# Mutating a minibinder against a Salinimonas HPt domain

The target was an HPt domain-containing protein from Salinimonas.

Target sequence: MVDMTKVPECELSRRLGGDSTLVRKLLCRFSANLPILIVRLSLAIKSNDASRAKSQITMLEEVAKSIGAADLEDQLSMLRVQLADLPAENPGLLQTDVETIAVNFRQHLEKRFAITPEDRPDSTVL

Starting binder: NKLEELKKLLRNGNYTKEDLKRIRKLALEALEEAEKHHHHHHHHTEEEEEIVSTIILIIALIGDLDDDDELKEFYGQAIKLYRRRRRRRQ

This is the structural model for those sequences.
Amino acid sequence: MVDMTKVPECELSRRLGGDSTLVRKLLCRFSANLPILIVRLSLAIKSNDASRAKSQITMLEEVAKSIGAADLEDQLSMLRVQLADLPAENPGLLQTDVETIAVNFRQHLEKRFAITPEDRPDSTVL
Amino acid sequence: NKLEELKKLLRNGNYTKEDLKRIRKLALEALEEAEKHHHHHHHHTEEEEEIVSTIILIIALIGDLDDDDELKEFYGQAIKLYRRRRRRRQ
Repeated sequence: MVDMTKVPECELSRRLGGDSTLVRKLLCRFSANLPILIVRLSLAIKSNDASRAKSQITMLEEVAKSIGAADLEDQLSMLRVQLADLPAENPGLLQTDVETIAVNFRQHLEKRFAITPEDRPDSTVL
Repeated sequence: NKLEELKKLLRNGNYTKEDLKRIRKLALEALEEAEKHHHHHHHHTEEEEEIVSTIILIIALIGDLDDDDELKEFYGQAIKLYRRRRRRRQ
């Protein structure tokens, strides 16, 4: 980890009063939950449940915005537009987009916050 | 007050199932309190709006670990409430 005592400036850090420890704990928790959240999004799309899929996208957009991931915000917005036409003409393309978003979330967390999939929320790393 | 209590639970470093239940309960109570204020007042202070928005973001980050369908519905309602309040105001 490059800098355990500092997190990059972002909306999440501002709302938490610059509390780097708390920011890291919350993001480690999100990182641990991310695979589950992606599966839920994929299942909502496969089930043609546009309302549930849009709710999941909105949640991910708020997180992406809070950590300064503008490219992820854009990717999620584009996926939302594609949900207007469920059932999809090309469901494999939508699944690829979901997987790309998942990869990009993990890369952002790793590169900007030094959080890896091996990190656990509230481990002894504090 | 409820936000500060929530922050203390998150800082404890123990995300046991009991801790998560307490965190979820506090978040739900804070959102219900904000909903009551919305019904009584046409305007919320900027501080109240930031507290609600922060609680919603914390809920989104800690996530539902797929153990509770009611909490999944809660996340949907909480995010919808936050967006309605922003859209209705200029």

All structures and binding effects described here were computed, not measured.

## Design 1: N14M and L61H

When N14M and L61H were introduced, the predicted complex was weaker, and the starting binder remained the running best. Binder L61, in helix 3, had rested against target L12, L26, F30 and V63, whereas loop residue N14 was peripheral. The variant could not be placed reliably, but polar histidine probably suited that hydrophobic patch poorly.

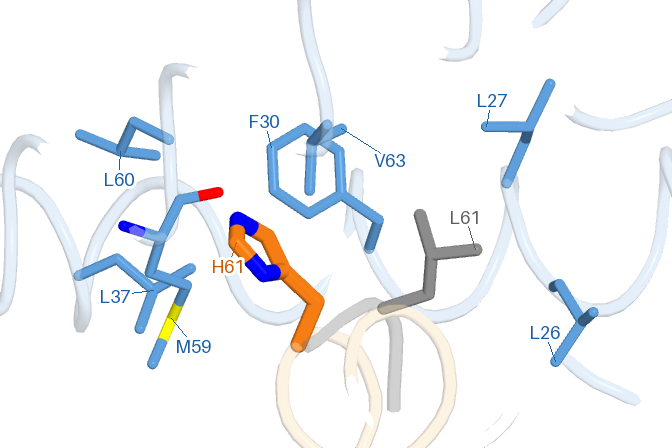
L61H overlaid on the earlier pose near target L26, F30 and V63, with the old side chain gray, the new orange and target residues blue. Only one of the repeated predictions is pictured each time, with dashes for its possible hydrogen bonds; the text counts only contacts that most of the models share.

## Design 2: E50A, L57S, D64N and I79R

The binder carrying E50A, L57S, D64N and I79R was predicted to underperform the running best. Its docking was uncertain. The mutations removed the charges that had paired binder E50 and D64 with target R14 and R40, and replaced hydrophobic side chains that had met target L12, V63 and S66 (binder L57) and T58 (binder I79). Their effects could not be separated.

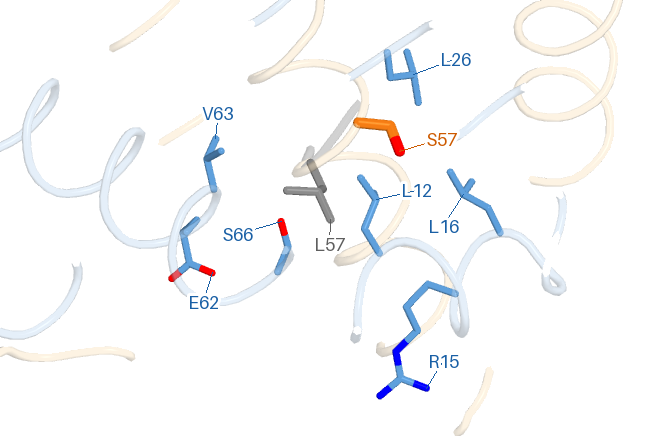
L57S beside target L12, V63 and S66.

## Design 3: R11Q, A60W, L65N and I79S

The model suggested that R11Q, A60W, L65N and I79S left affinity about where it was, so none was kept. Binder Q11 replaced a salt bridge to target D19 with a hydrogen bond. Binder W60 reached target E62 as well as M59, and N65 hydrogen-bonded to target N33, while S79 lost touch with target T58. Gains and losses may have cancelled.

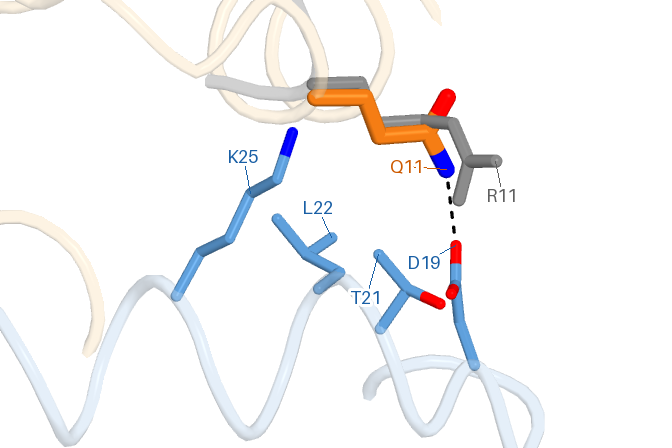
R11Q beside target D19 and K25.

## Design 4: Y75F and Y82R

The binder was altered by Y75F and Y82R. Its predicted grip tightened, making this the running best. In helix 4, binder F75 lay against target M59 as tyrosine had. Binder Y82 had only grazed the target, but R82 formed a salt bridge with target E62. That pairing plausibly outweighed repulsion from nearby target K65, although losing the hydroxyl at 75 may also have helped.

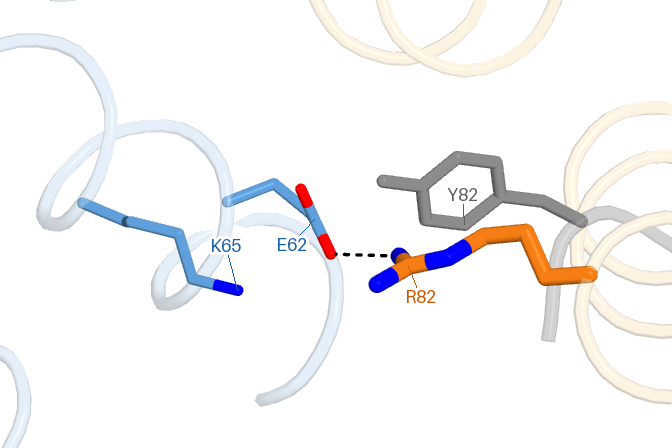
Y82R beside target E62 and K65, with the old binder overlaid on the new pose.

## Design 5: E50A and L71F

In the prediction, the E50A and L71F variant bound about as strongly as the running best, and it was not kept. Binder A50 gave up the salt bridge to target R14, and F71 lost leucine's faint contact with target M59. The bridge seemed dispensable, perhaps because water competes well for exposed charges.

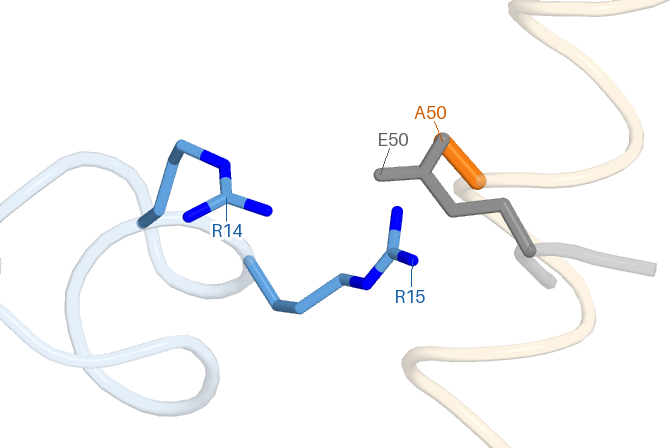
E50A beside target R14 and R15.

## Design 6: Y15F

With Y15F, predicted binding improved, and the mutation was carried forward. In the loop after helix 1, binder Y15 had leaned on target R29; F15 lay against both K25 and R29. Binder L10 also gained a backbone hydrogen bond to target K25, though L61 lost one with target F30. The ring, without its hydroxyl, probably fitted better along the hydrocarbon stems of those basic side chains.

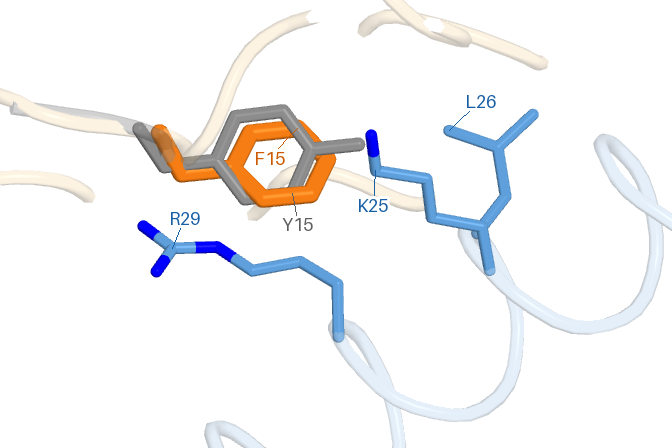
Y15F beside target K25, L26 and R29.

## Design 7: R11T and R82Y

When R11T and R82Y were introduced, the modelled complex was much weaker, and both were discarded. The binder lost its salt bridges from R11 to target D19 and from R82 to target E62. Binder Y82 hydrogen-bonded to target E62 and K65, but the pose shifted and binder F15 left target K25. Threonine was probably too short to engage D19 as arginine and glutamine had.

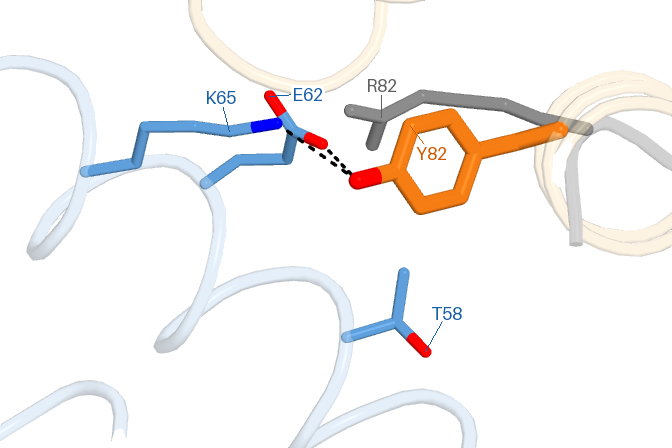
R82Y beside target T58, E62 and K65, with the old binder overlaid on the new pose.

## Design 8: K7R, D64K and F75E

Carrying K7R, D64K and F75E, the binder fell far below the running best in predicted binding. Binder R7 traded contact with target L16 and L22 for a hydrogen bond to the backbone of target R15. Binder K64 reversed the charge that had paired with target R40, and E75 put a carboxylate against hydrophobic target M59. Each was a plausible cost.

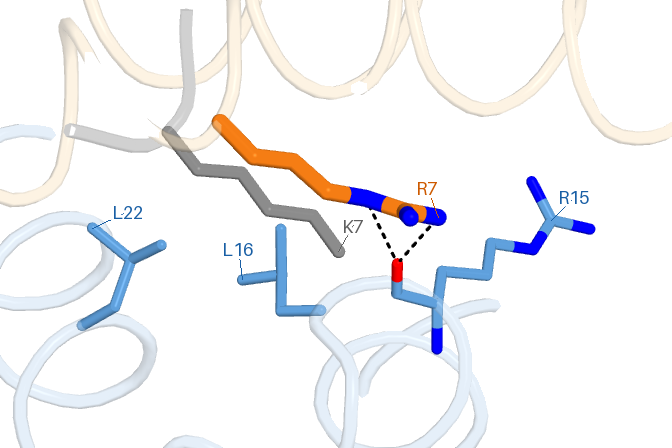
K7R beside target R15, L16 and L22.

## Design 9: K7Y, G13D, L57E and L61F

The model suggested that K7Y, G13D, L57E and L61F left affinity far lower, with no dependable placement on the target. Binder K7 had touched target L16 and L22, and G13 had made a backbone hydrogen bond to target K25. In helix 3, L57E may have forced charge against target L12, while L61F may have crowded the hydrophobic patch.

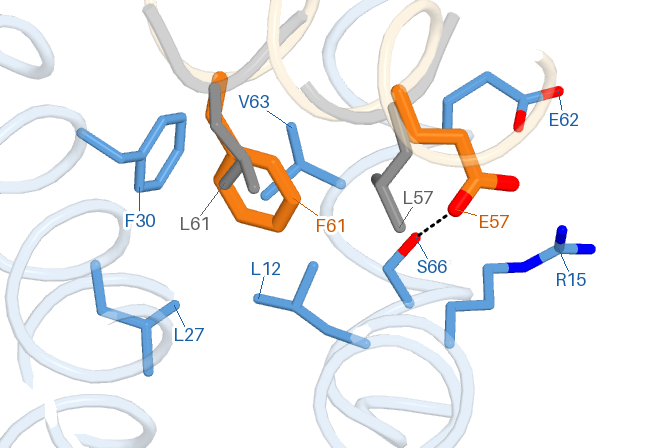
L61F and L57E beside target L12, F30, E62 and V63.

## Design 10: R11Y, E50M, R82E and R83D

The binder was altered by R11Y, E50M, R82E and R83D. Its predicted grip loosened greatly. Binder Y11 and M50 lost the salt bridges to target D19 and R14, and D83 made no lasting contact. Binder E82 now faced target E62 with the same charge, probably turning attraction into repulsion.

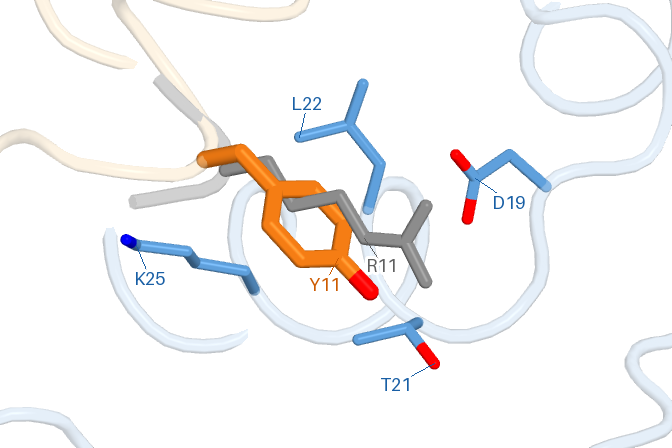
R11Y beside target D19 and K25.

## Design 11: F15L, I62V, D64N and R83F

The F15L, I62V, D64N and R83F variant was predicted to bind far less strongly than the running best. Binder L15 only brushed target K25 and R29, suggesting that leucine could not replace the flat ring. Binder V62 kept a backbone hydrogen bond to target R29 but not N33, N64 lost the bridge to target R40, and F83 found no partner.

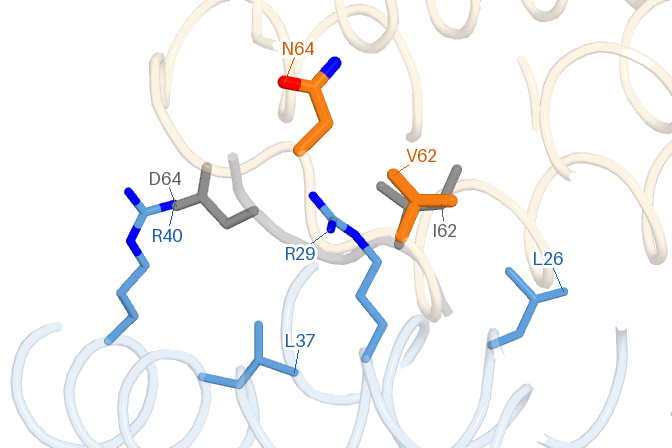
I62V and D64N beside target R29, L37 and R40.

## Design 12: E50A and I62V

With E50A and I62V, computed binding improved, giving a new running best. Binder A50 again gave up target R14, while V62, at the end of helix 3, preserved isoleucine's backbone hydrogen bonds to target R29 and N33. These contacts did not explain the gain, but they suggested that I62V was not the main problem in design 11.

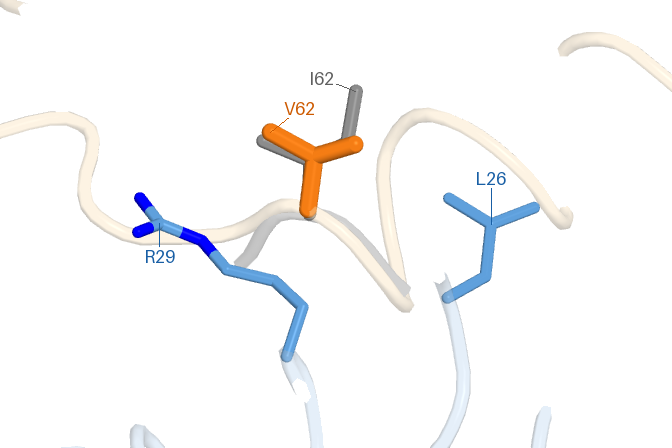
I62V beside target L26 and R29.

## Design 13: D64N, D67A and Q77R

When D64N, D67A and Q77R were introduced, the predicted complex was tighter, and all were kept. Binder D64 had by now only skimmed target R29 and N33, and none of the new side chains held a steady contact. The cause was therefore unclear, although the binder's net charge became more positive.

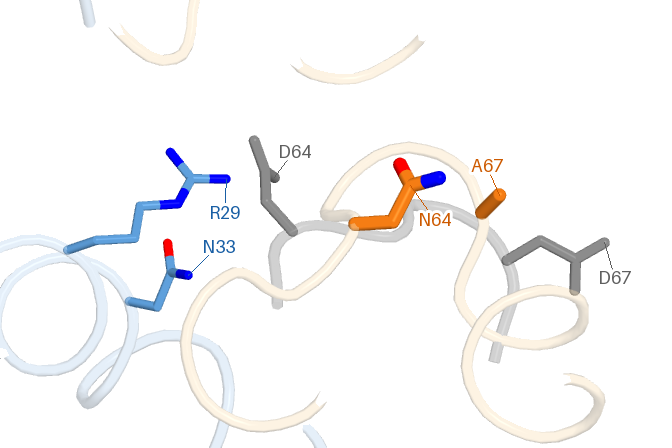
D64N and D67A, with target R29 and N33.

## Design 14: H37D

The binder carrying H37D roughly matched the running best in predicted binding, and the mutation was not adopted. Neither side chain at this loop position engaged the target, which probably explained the tolerance.

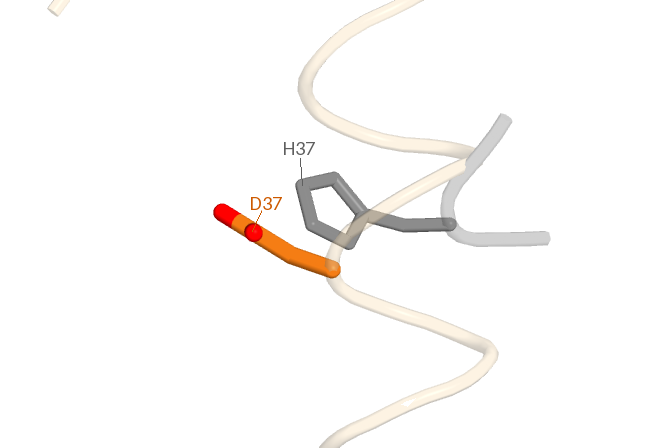
H37D, with no target residue close enough to draw.

## Design 15: A60R and G63S

The model suggested that A60R and G63S left affinity far lower. Binder A60 had lightly touched target F30, M59 and V63; R60 lay against M59 and E62 without forming a salt bridge. Binder S63 only grazed target N33 and L37, and binder S53 and I56 lost their contacts with target R15 and E62. Since tryptophan at 60 had been tolerated in design 3, charge beside the hydrophobic patch seemed a likelier problem than bulk.

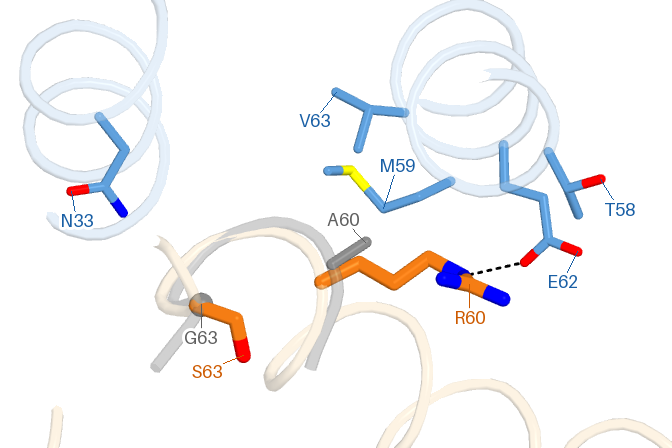
A60R and G63S beside target N33, M59, E62 and V63.

## Design 16: I56E and L57F

The binder was altered by I56E and L57F. Its predicted grip loosened sharply, and no trustworthy docking emerged. Binder I56 had rested on target E62, which glutamate would be expected to repel. Binder L57 had fitted among target L12, R15, E62 and S66, where a rigid ring may have lacked room.

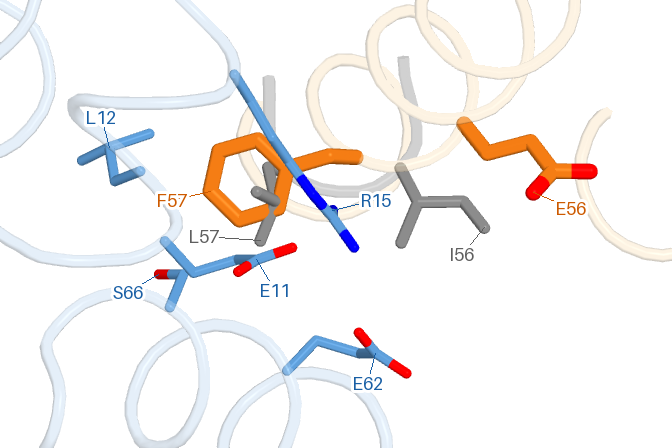
L57F and I56E beside target L12, R15, E62 and S66.

## Design 17: K7V, A27I, G63F and I79R

The K7V, A27I, G63F and I79R variant was predicted to bind more strongly, and became the running best. Binder R79 lay against target T58 and formed a salt bridge with E62, which isoleucine could only touch. Binder V7 and F63 made light contacts and I27 no steady one, while binder D66 gained a bridge to target R52. The new charge pairs offered a plausible explanation, though no mutation was isolated.

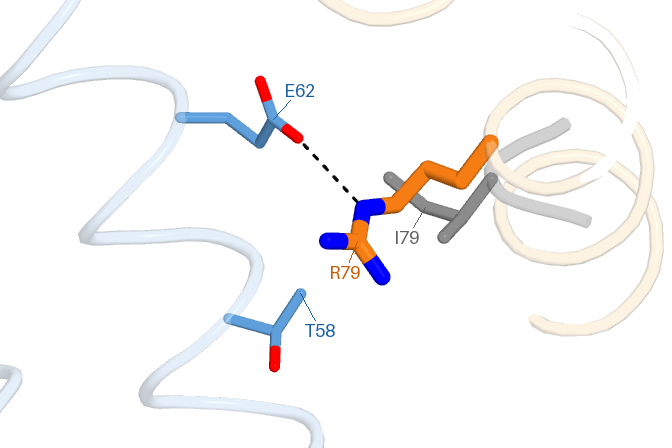
I79R beside target T58 and E62.

## Design 18: N14D, L57S and E73R

With N14D, L57S and E73R, predicted binding suffered greatly. Binder positions 14 and 73 had no steady target contact before or after. Binder S57 hydrogen-bonded to target S66 but gave up leucine's contacts with target L12 and E62. A new polar bond apparently could not repay the lost hydrophobic surface.

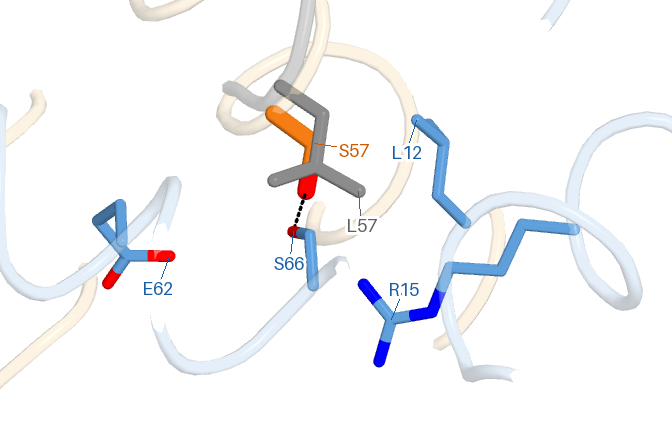
L57S beside target L12, E62 and S66.

## Design 19: N14D and H37D

When N14D and H37D were introduced, the modelled complex was about as tight as before, and the running best stood. Neither binder loop position held the target. This tolerance of N14D strengthened the case against L57S in design 18.

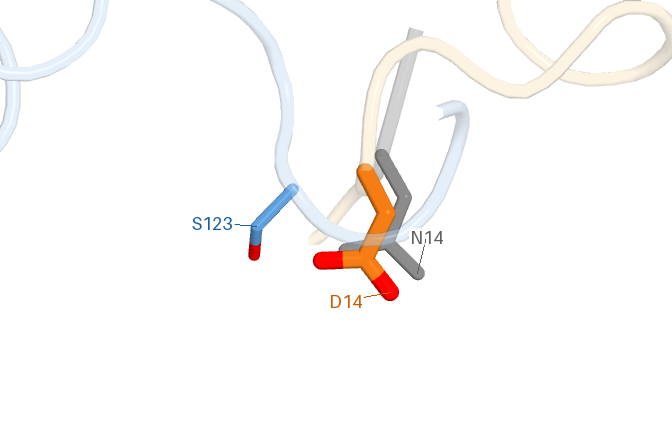
N14D near target S123.

## The final design

Design 17 was the best overall, with a confidently modelled interface and much stronger predicted binding than the start. It carried K7V, Y15F, A27I, E50A, I62V, G63F, D64N, D67A, Y75F, Q77R, I79R and Y82R.

Final sequence: NKLEELVKLLRNGNFTKEDLKRIRKLILEALEEAEKHHHHHHHHTEEEEAIVSTIILIIALVFNLDADDELKEFFGRARKLRRRRRRRRQ

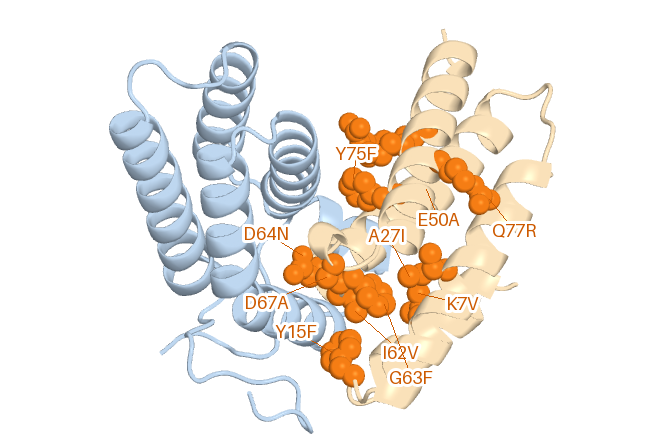
The final complex, with the target pale blue, the binder pale orange and the mutated side chains as orange spheres.

## What this target wants from a binder

The predictions favored leucines at binder 57 and 61, covering target L12, L26, F30 and V63. Every design that replaced either fared worse, whether with polar or aromatic residues, although other mutations always came along.

Around that core, they favored phenylalanine at binder 15 against target K25 and R29, and hydrophobic side chains at 56 and 75 beside target E62 and M59. Charges worked best in complementary pairs: binder R79 and R82 with target E62, binder R11 with target D19, and binder D66 with target R40 and R52. Backbone hydrogen bonds to target K25, R29 and N33 completed the interface, whereas the acids at binder 50 and 64 appeared expendable.

The predictions argued against acids facing target E62, charges at binder 60 or 75 beside target M59, and trading hydrophobic contact in the core for a hydrogen bond.